Designing a nanobody against a Bacteroidota tetratricopeptide repeat protein

The target was a tetratricopeptide repeat protein from Bacteroidota, or possibly one domain of it: MASFERIEQIKTFLEKTPEDAFLNYALAIEYIALNKDDEAKSIFVKLIEVQPDYFATYYHLAKLYEREANDSKAIATYEAGINVTKRLGEKHALSELSAALEELTF

The starting nanobody, numbered sequentially along its chain, was: EVQLQASGGGLVQPGGSLRLSCAASGIDIDLYEMSWYRQAPGKQREVVATILNDGRTFYQDSVEGRFTISRDMAKNTVYLQMNSLKPEDTAVYFCNALRLGADRDDYWGQGTQVTVSS

Co-folded model of the target and the binder:
């Protein structure tokens, strides 16, 4: 499906529930697909501030920081995600975050 | 191979009901956000209903109260119960499975035609 069409549909659902973590996360992912990294980053930063336990955010936000060569923020974001996923018992997400952090820190 | 097989469409009179089924293979639907989309001739494809992996549901305004999305984990199948059907519900209906992990897993089924005609 084209990301533009999905963005409009997600925005329609967000009119009813503007703070929904999944809908905001899904919107940010569509912005990444359109090479709109600044828009995606803004959404992910807000998600972590408002809903830090929505662990899906951390991997993608850290990747955005890597793409802009901000390795210190990328590392901090991976580490925050690792702490959250450990606490929540989310083994798959923990593994993904840990692998990405290892790759970045050599 | 991932397959989403949609079925249950057909011709129905206004006010009637249909139940669409989307049988999944190659994925476990409890890891995915499952949606029904529809596309009428000459129109953009639009989301009708979504069920998240945590069970929360979202509906397009025009179908809320008439349509119910549900899933059966034992059968790995997602349903759309469509009640009080109207001619404007006429469309090809598509099942979608989406997971937004490190990679985007985005799968689509073949459509099933729903026609509401007086």
């Amino acid at each position: 499906m084209a990301s533009f069409e999905r963005i409009e549909q997600i925005k329609t659902f967000l009119e009813k529930t503007p703070e929904d973590a999944f809908l905001n996360y899904a919107l940010a992912i569509e912005y990444i697909a359109l090479n709109k990294d600044d828009e995606a980053k803004s959404i992910f930063v807000k998600l972590i501030e408002v809903q830090p336990d929505y662990f899906a955010t951390y991997y993608h936000l850290a990747k955005l920081y890597e793409r802009e060569a901000n390795d210190s923020k990328a590392i901090a974001t991976y580490e925050a995600g690792i702490n959250v996923t450990k606490r929540l018992g989310e083994k798959h997400a923990l593994s993904e975050l840990s692998a990405a952090l290892e790759e970045l820190t050599f | 191979e991932v397959q989403l097989q949609a079925s249950g469409g057909g011709l129905v009179q206004p006010g009637g009901s249909l139940r669409l089924s989307c049988a999944a293979s190659g994925i476990d639907i409890d890891l995915y956000e499952m949606s029904w989309y529809r596309q009428a001739p000459g129109k953009q494809r639009e989301v009708v209903a979504t069920i998240l992996n945590d069970g929360r549901t979202f509906y397009q305004d025009s179908v809320e109260g008439r349509f119910t999305i549900s899933r059966d984990m034992a059968k790995n199948t997602v349903y759309l119960q469509m009640n009080s059907l109207k001619p404007e519900d006429t469309a090809v209906y598509f099942c979608n499975a989406l997971r937004l992990g490190a990679d985007r897993d985005d799968y689509w089924g073949q459509g099933t035609q729903v026609t509401v005609s007086s």

All structures and changes in binding described here came from a computational model's assessment of predicted interfaces, and none was measured.

The first variant was F58→R + G101→L. In the nanobody's CDR2, F58 rested against the target's F13 and L23, while G101 in CDR3 made a backbone hydrogen bond to target H60. Predicted binding was far weaker, and the starting design remained the parent. The complex could not be placed reliably. A charge beside two hydrophobic residues may have been costly, as may a bulky side chain in place of glycine.

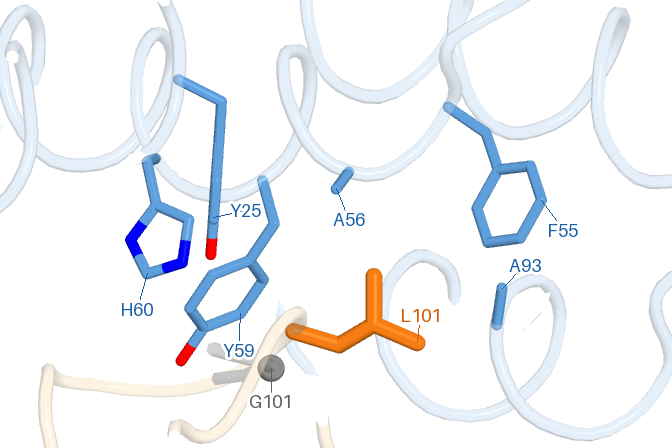
G101→L near target Y25, Y59 and H60, with the old side chain in gray, the new one in orange and target residues in blue. Only one of the repeated predictions is pictured each time, with dashes for its possible hydrogen bonds; the text counts only contacts that most of the models share.

Next came E33→M + R56→G + L98→N. E33 in CDR1 lay against target F22, R56 formed a salt bridge with target D20, and L98 just grazed target R6. This was a much poorer predicted binder, with no dependable docking arrangement. Removing the salt bridge was one plausible cause, though the three substitutions could not be separated.

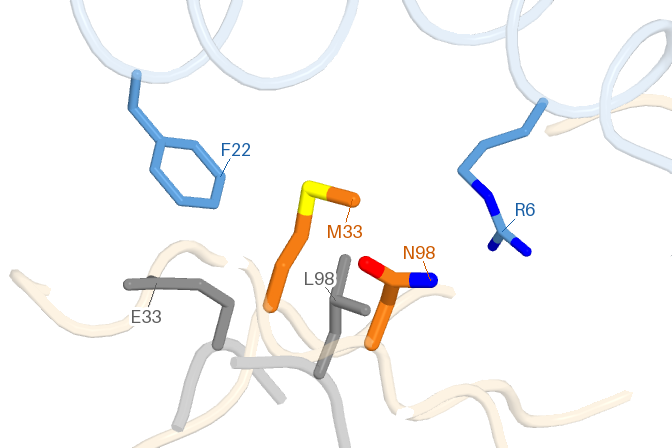
E33→M and L98→N beside target F22 and R6.

L52→P + A102→L changed two residues that touched the target's aromatic rings, L52 at F22 and A102 at Y59. The variant was inferior by the score, and its position on the target was uncertain. Proline restricts the backbone and removes a hydrogen bond donor, so it may have distorted CDR2.

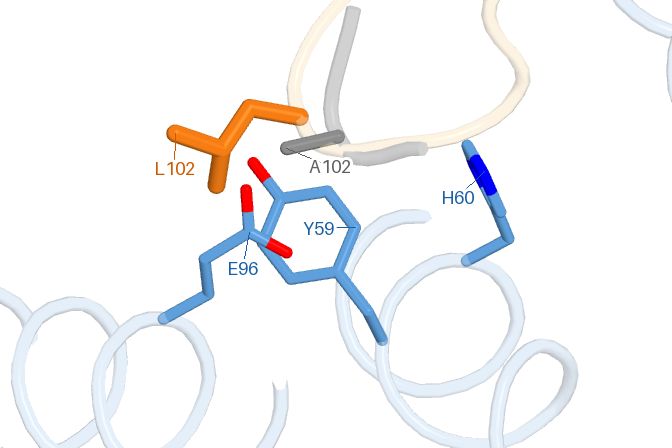
A102→L with target Y59, H60 and E96.

In L52→I + F58→Y + A102→R, the outgoing residues contacted target F22, the F13 and L23 pair, and Y59, respectively. Predicted binding was far stronger, and this variant became the parent. I52 stayed on target F22. Y58 kept the phenylalanine's contacts, extended to target F22 and D20, and hydrogen-bonded to D20. R102 reached target E96 as well as Y59, and the unchanged L98 settled against target R6. Tyrosine seemed well suited to a hydrophobic patch with an acidic edge, and arginine to a neighboring glutamate, but the gain belonged to the three substitutions together.

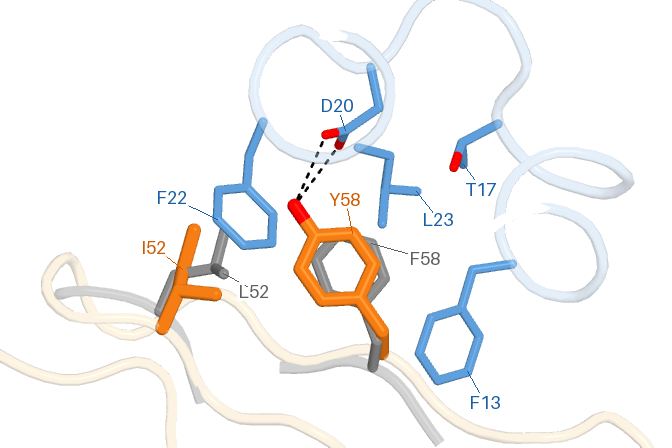
F58→Y and L52→I among target F13, D20, F22 and L23.

L100→I + R104→L altered CDR3. L100 lay against target A26 and I29 and made a backbone hydrogen bond to Y25, while R104 paired with target E30 despite sitting near the positively charged R6. The substitutions were predicted to weaken binding sharply. No reliable complex emerged. Any relief from charge repulsion was perhaps outweighed by losing the salt bridge, or by a poor fit of isoleucine against the target helix.

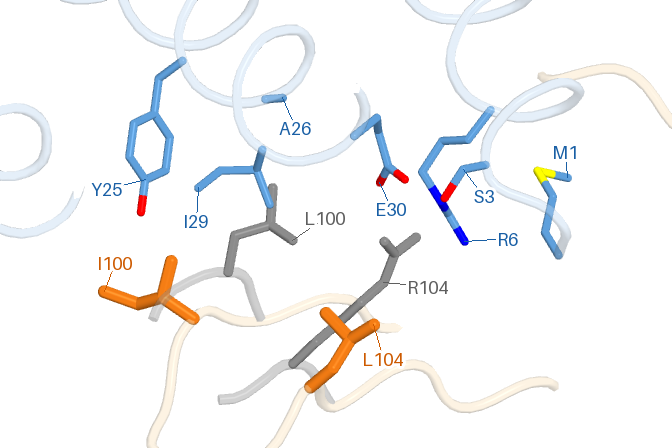
L100→I and R104→L, overlaid on the parent's pose, with target R6, Y25, A26, I29 and E30.

L98→I + R102→A reshaped the side chain on target R6 and shortened the one spanning target Y59 and E96. The result was a poorer predicted binder. I98 still met R6, but A102 reached only Y59. The loop's other contacts also shifted: L100 traded target A26 for F22, and the backbone hydrogen bond to target Y25 passed from L100 to G101. Either the missing E96 contact or this rearrangement could have explained the decline.

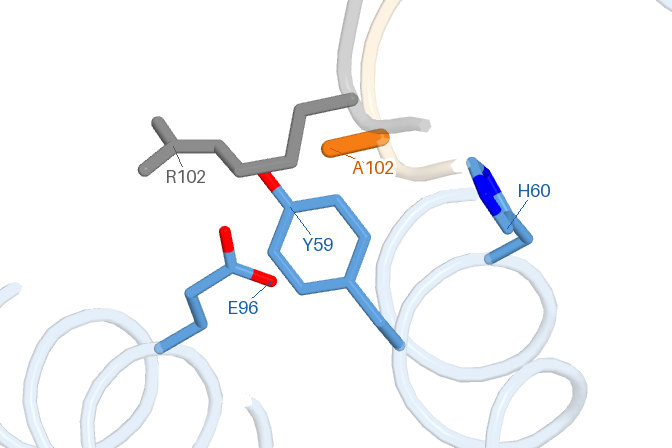
R102→A next to target Y59, H60 and E96.

Y58→W + Y59→D changed neighbors in CDR2. Y58 covered target F13, D20, F22 and L23, and the nanobody's own Y59 made a backbone hydrogen bond to target K16. Predicted binding was weaker. W58 covered the same patch but hydrogen-bonded to target T17 instead of D20. D59 kept the backbone bond, while L98 lost its packing against target R6. The bond to D20 may have been the more useful one, although the aspartate could also have carried a cost.

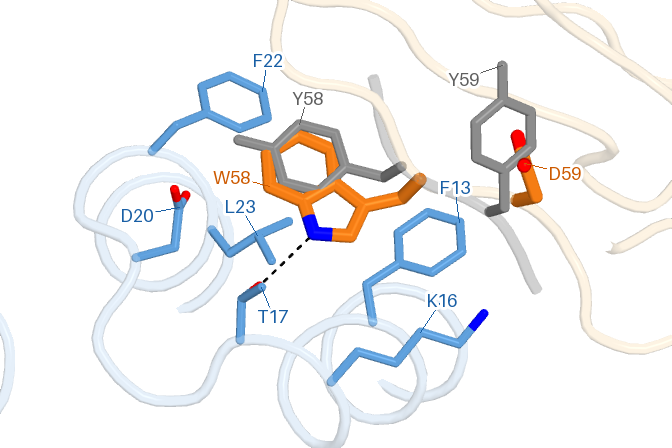
Y58→W and Y59→D with target F13, K16, T17, D20, F22 and L23.

E33→L + L98→D removed an acidic side chain from beside target F22 and introduced one where leucine leaned on target R6. By the score it was far inferior, and the model found no convincing placement. Aspartate near arginine looks attractive on paper, but leucine may have been serving as a nonpolar surface for that long side chain.

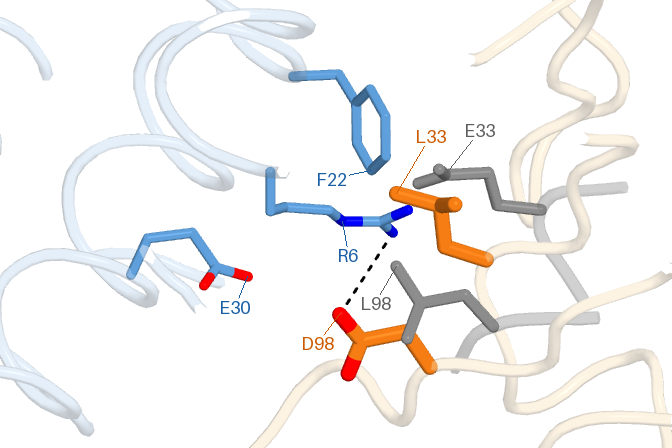
L98→D and E33→L near target R6, F22 and E30.

R56→K + G101→I replaced the arginine paired with target D20 and a glycine that, in this parent, only brushed target Y25 and H60. It was a much poorer predicted binder. Yet K56 kept the salt bridge, I101 made a backbone hydrogen bond to target H60 and touched E96, and R104 gained target I29. The one loss was between Y58 and target F13, so the contacts did not readily explain so large a drop.

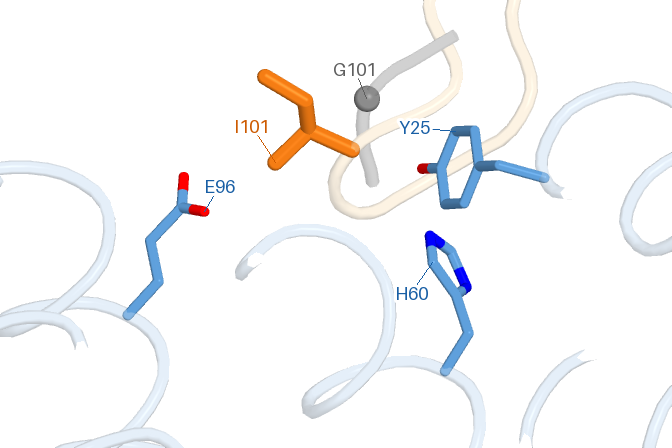
G101→I beside target Y25, H60 and E96.

L98→V + L100→V shortened two leucines, the first on target R6 and the second on target A26 and I29. Predicted binding was much weaker. V98 scarcely reached R6. V100 touched target Y25 and I29 but lacked the A26 contact and the backbone bond to Y25, and framework R45 came away from target M1. Valine was probably too short to fill one or both sites.

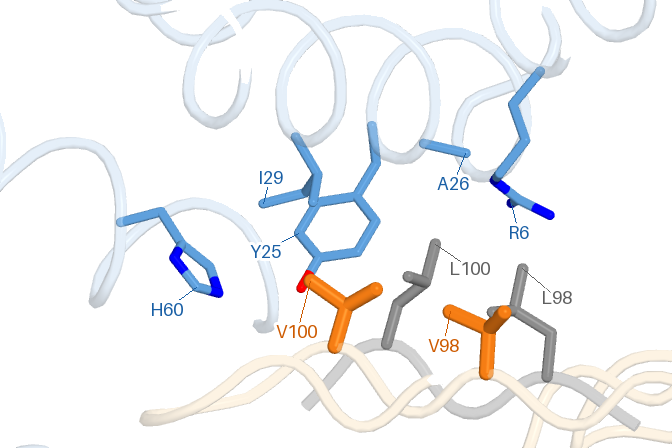
L100→V and L98→V with target R6, Y25, A26 and I29.

In R99→I + D106→E, the arginine had no consistent target partner, whereas the aspartate formed a salt bridge with target R6. The pair was predicted to weaken binding. I99 likewise found no partner, and E106 hydrogen-bonded to the backbone of target M1 in place of the salt bridge. Keeping the charge was apparently not enough to preserve that pairing once the side chain grew longer.

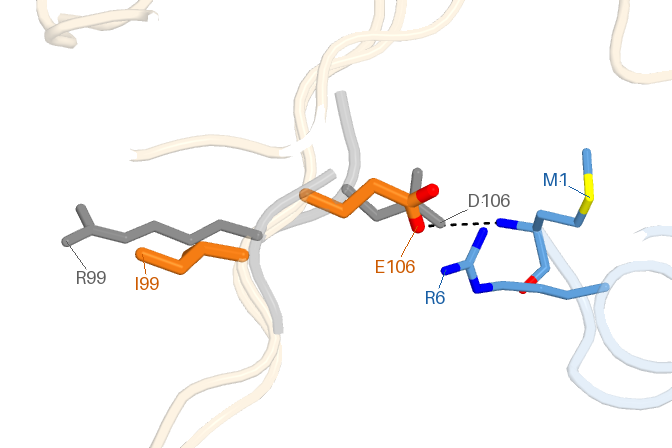
D106→E and R99→I, shown with target M1 and R6.

T50→L + I52→M + L100→F involved a threonine skimming target F13, the isoleucine on target F22 and the leucine on target A26 and I29. This variant was far inferior by the score. With no trustworthy structure the cause stayed open, but added bulk at positions 50 and 100 may have crowded the interface.

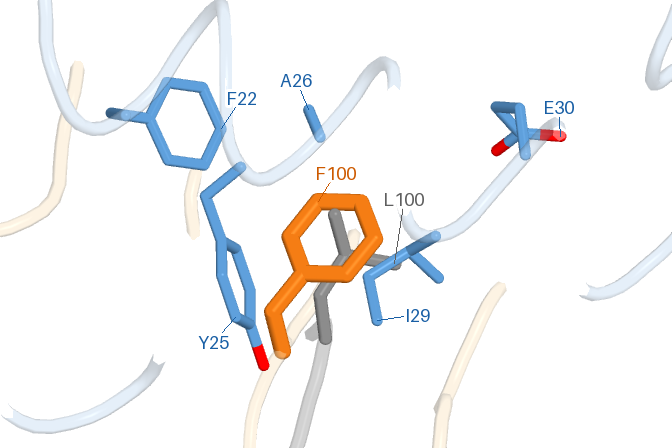
L100→F among target F22, Y25, A26, I29 and E30.

Y59→F + D105→L removed a hydroxyl from the nanobody residue whose backbone bonded to target K16, and a charge from a position with no lasting target contact. Predicted binding was stronger, making this the new parent. F59 only grazed target F13, without the K16 bond in this structure, and L105 still had no steady partner. The contacts did not account for the improvement, which might have come from effects within the nanobody's loops.

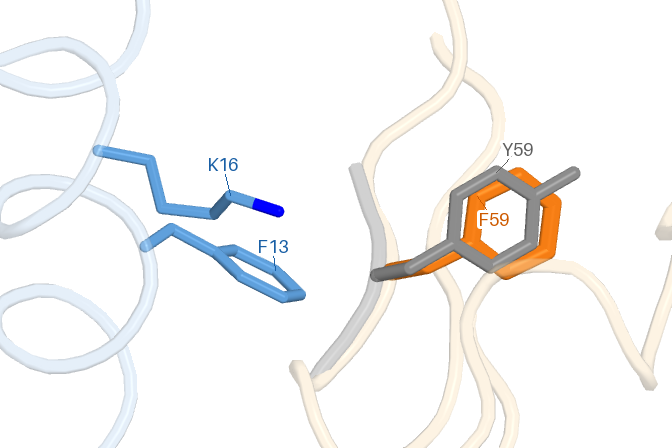
The nanobody's Y59→F near target F13 and K16.

E33→G + L100→P changed the residue on target F22 and the leucine that lay along target Y25, A26 and I29, with its backbone bonded to Y25. The variant was a far poorer predicted binder and could not be docked with confidence. Proline may have disrupted the backbone geometry behind that bond, while glycine left no side chain to meet F22.

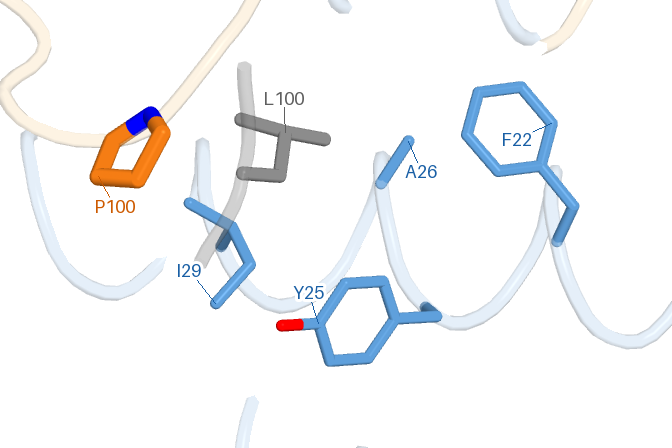
L100→P, overlaid on the parent's pose, with target F22, Y25, A26 and I29.

E33→L + I52→V + R102→G altered two residues touching target F22 and the arginine resting on target Y59. Together they were predicted to weaken binding greatly, and no clear binding arrangement emerged. Trimming positions 52 and 102 probably removed useful surface, and a second glycine beside G101 could have loosened CDR3.

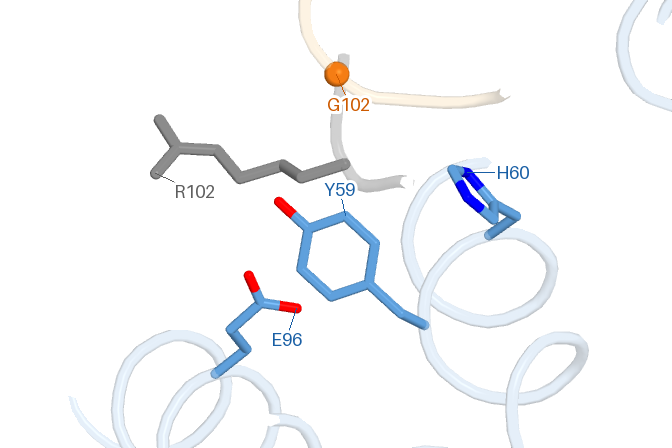
R102→G with target Y59, H60 and E96.

I52→L + N96→G restored the original leucine opposite target F22 and removed an asparagine that hydrogen-bonded to target R6. Predicted binding was far weaker, with the complex left unresolved. Because leucine had contacted F22 in the starting design, suspicion fell more on the loss of N96, although neither substitution was tested alone.

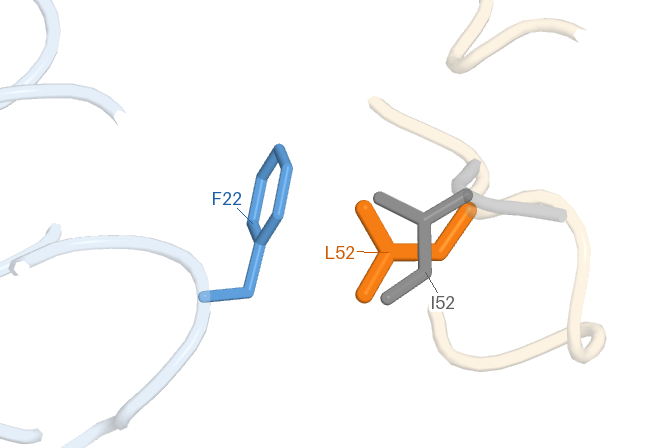
I52→L, overlaid on the parent's pose, beside target F22.

F59→W + N96→Y enlarged the ring that lightly touched target F13 and the residue bonded to target R6. The variant was markedly inferior by the score. W59 made only glancing contact with target F13 and K16, and Y96 lay against target M1. Framework Y37 switched its hydrogen bond from target R6 to Q9, R45 lost target M1, and V47 lost its backbone bond to Q9. E33 gained a salt bridge with R6, but the bulky tyrosine had plausibly upset the wider network around that arginine.

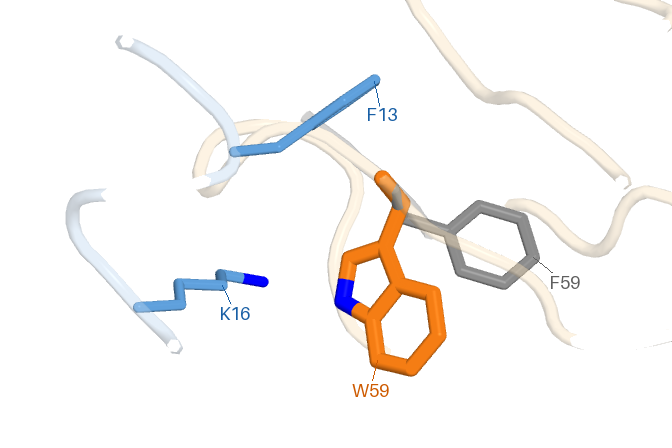
F59→W next to target F13 and K16.

L31→S + E33→A shrank two CDR1 residues, of which L31 had no stable target contact and E33 lay against target F22. This was a better predicted binder and was carried forward. S31 had no steady partner either, A33 kept the F22 contact, and R104 gained a hydrogen bond to the backbone of target M1. Alanine may have met the ring without the cost of burying a charge. Methionine, leucine and glycine had also removed that charge, but may have fitted less well or been undone by their accompanying substitutions.

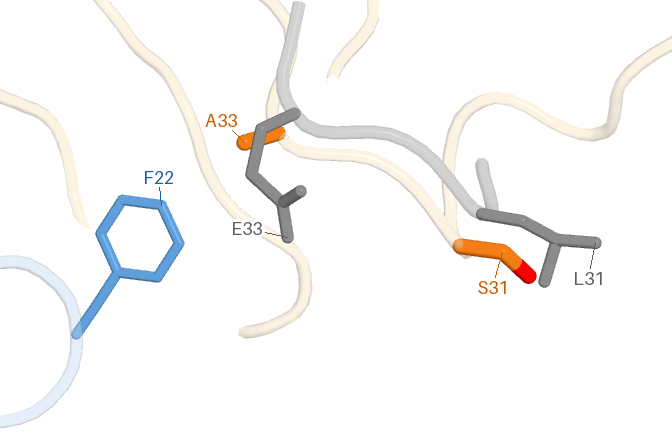
E33→A and L31→S, shown with target F22.

The best design overall carried L31→S + E33→A + L52→I + F58→Y + Y59→F + A102→R + D105→L. Its predicted binding was far stronger than the starting design's, and its interface was modelled with confidence. Its sequence was: EVQLQASGGGLVQPGGSLRLSCAASGIDIDSYAMSWYRQAPGKQREVVATIINDGRTYFQDSVEGRFTISRDMAKNTVYLQMNSLKPEDTAVYFCNALRLGRDRLDYWGQGTQVTVSS

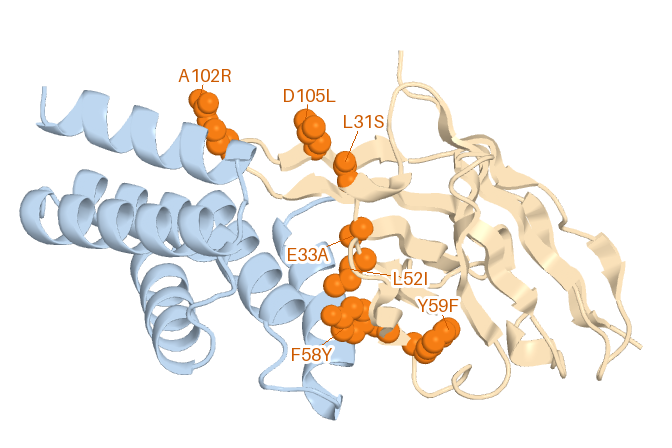
The whole final complex, with the target in pale blue, the nanobody in pale orange and side chains that differ from the start as orange spheres.

At the target's F13, F22 and L23 patch, the predictions favored nonpolar surfaces with polar partners for nearby D20. On the nanobody, that meant a small alanine at 33, isoleucine at 52, tyrosine at 58 and arginine at 56. Along CDR3 they favored leucine at 100 against target Y25, A26 and I29, glycine at 101 by target H60, and arginines at 102 and 104 reaching target E96 and E30. Target R6 was best surrounded by the nanobody's Y37, N96, L98 and D106. Framework residues that were never varied completed the interface, with R45 and W108 on target M1, V47 on target Q9 and F13, and D61 and E64 paired with target K16.

The predictions disfavored variants that put proline into the contact loops, added bulk at 96 or 101, replaced the leucines at 98 or 100, or gave up salt bridges. Even conservative swaps appeared in much poorer predicted binders, suggesting that shape mattered alongside chemical class. Since every variant combined substitutions, these preferences were firmer for the combinations than for any single residue.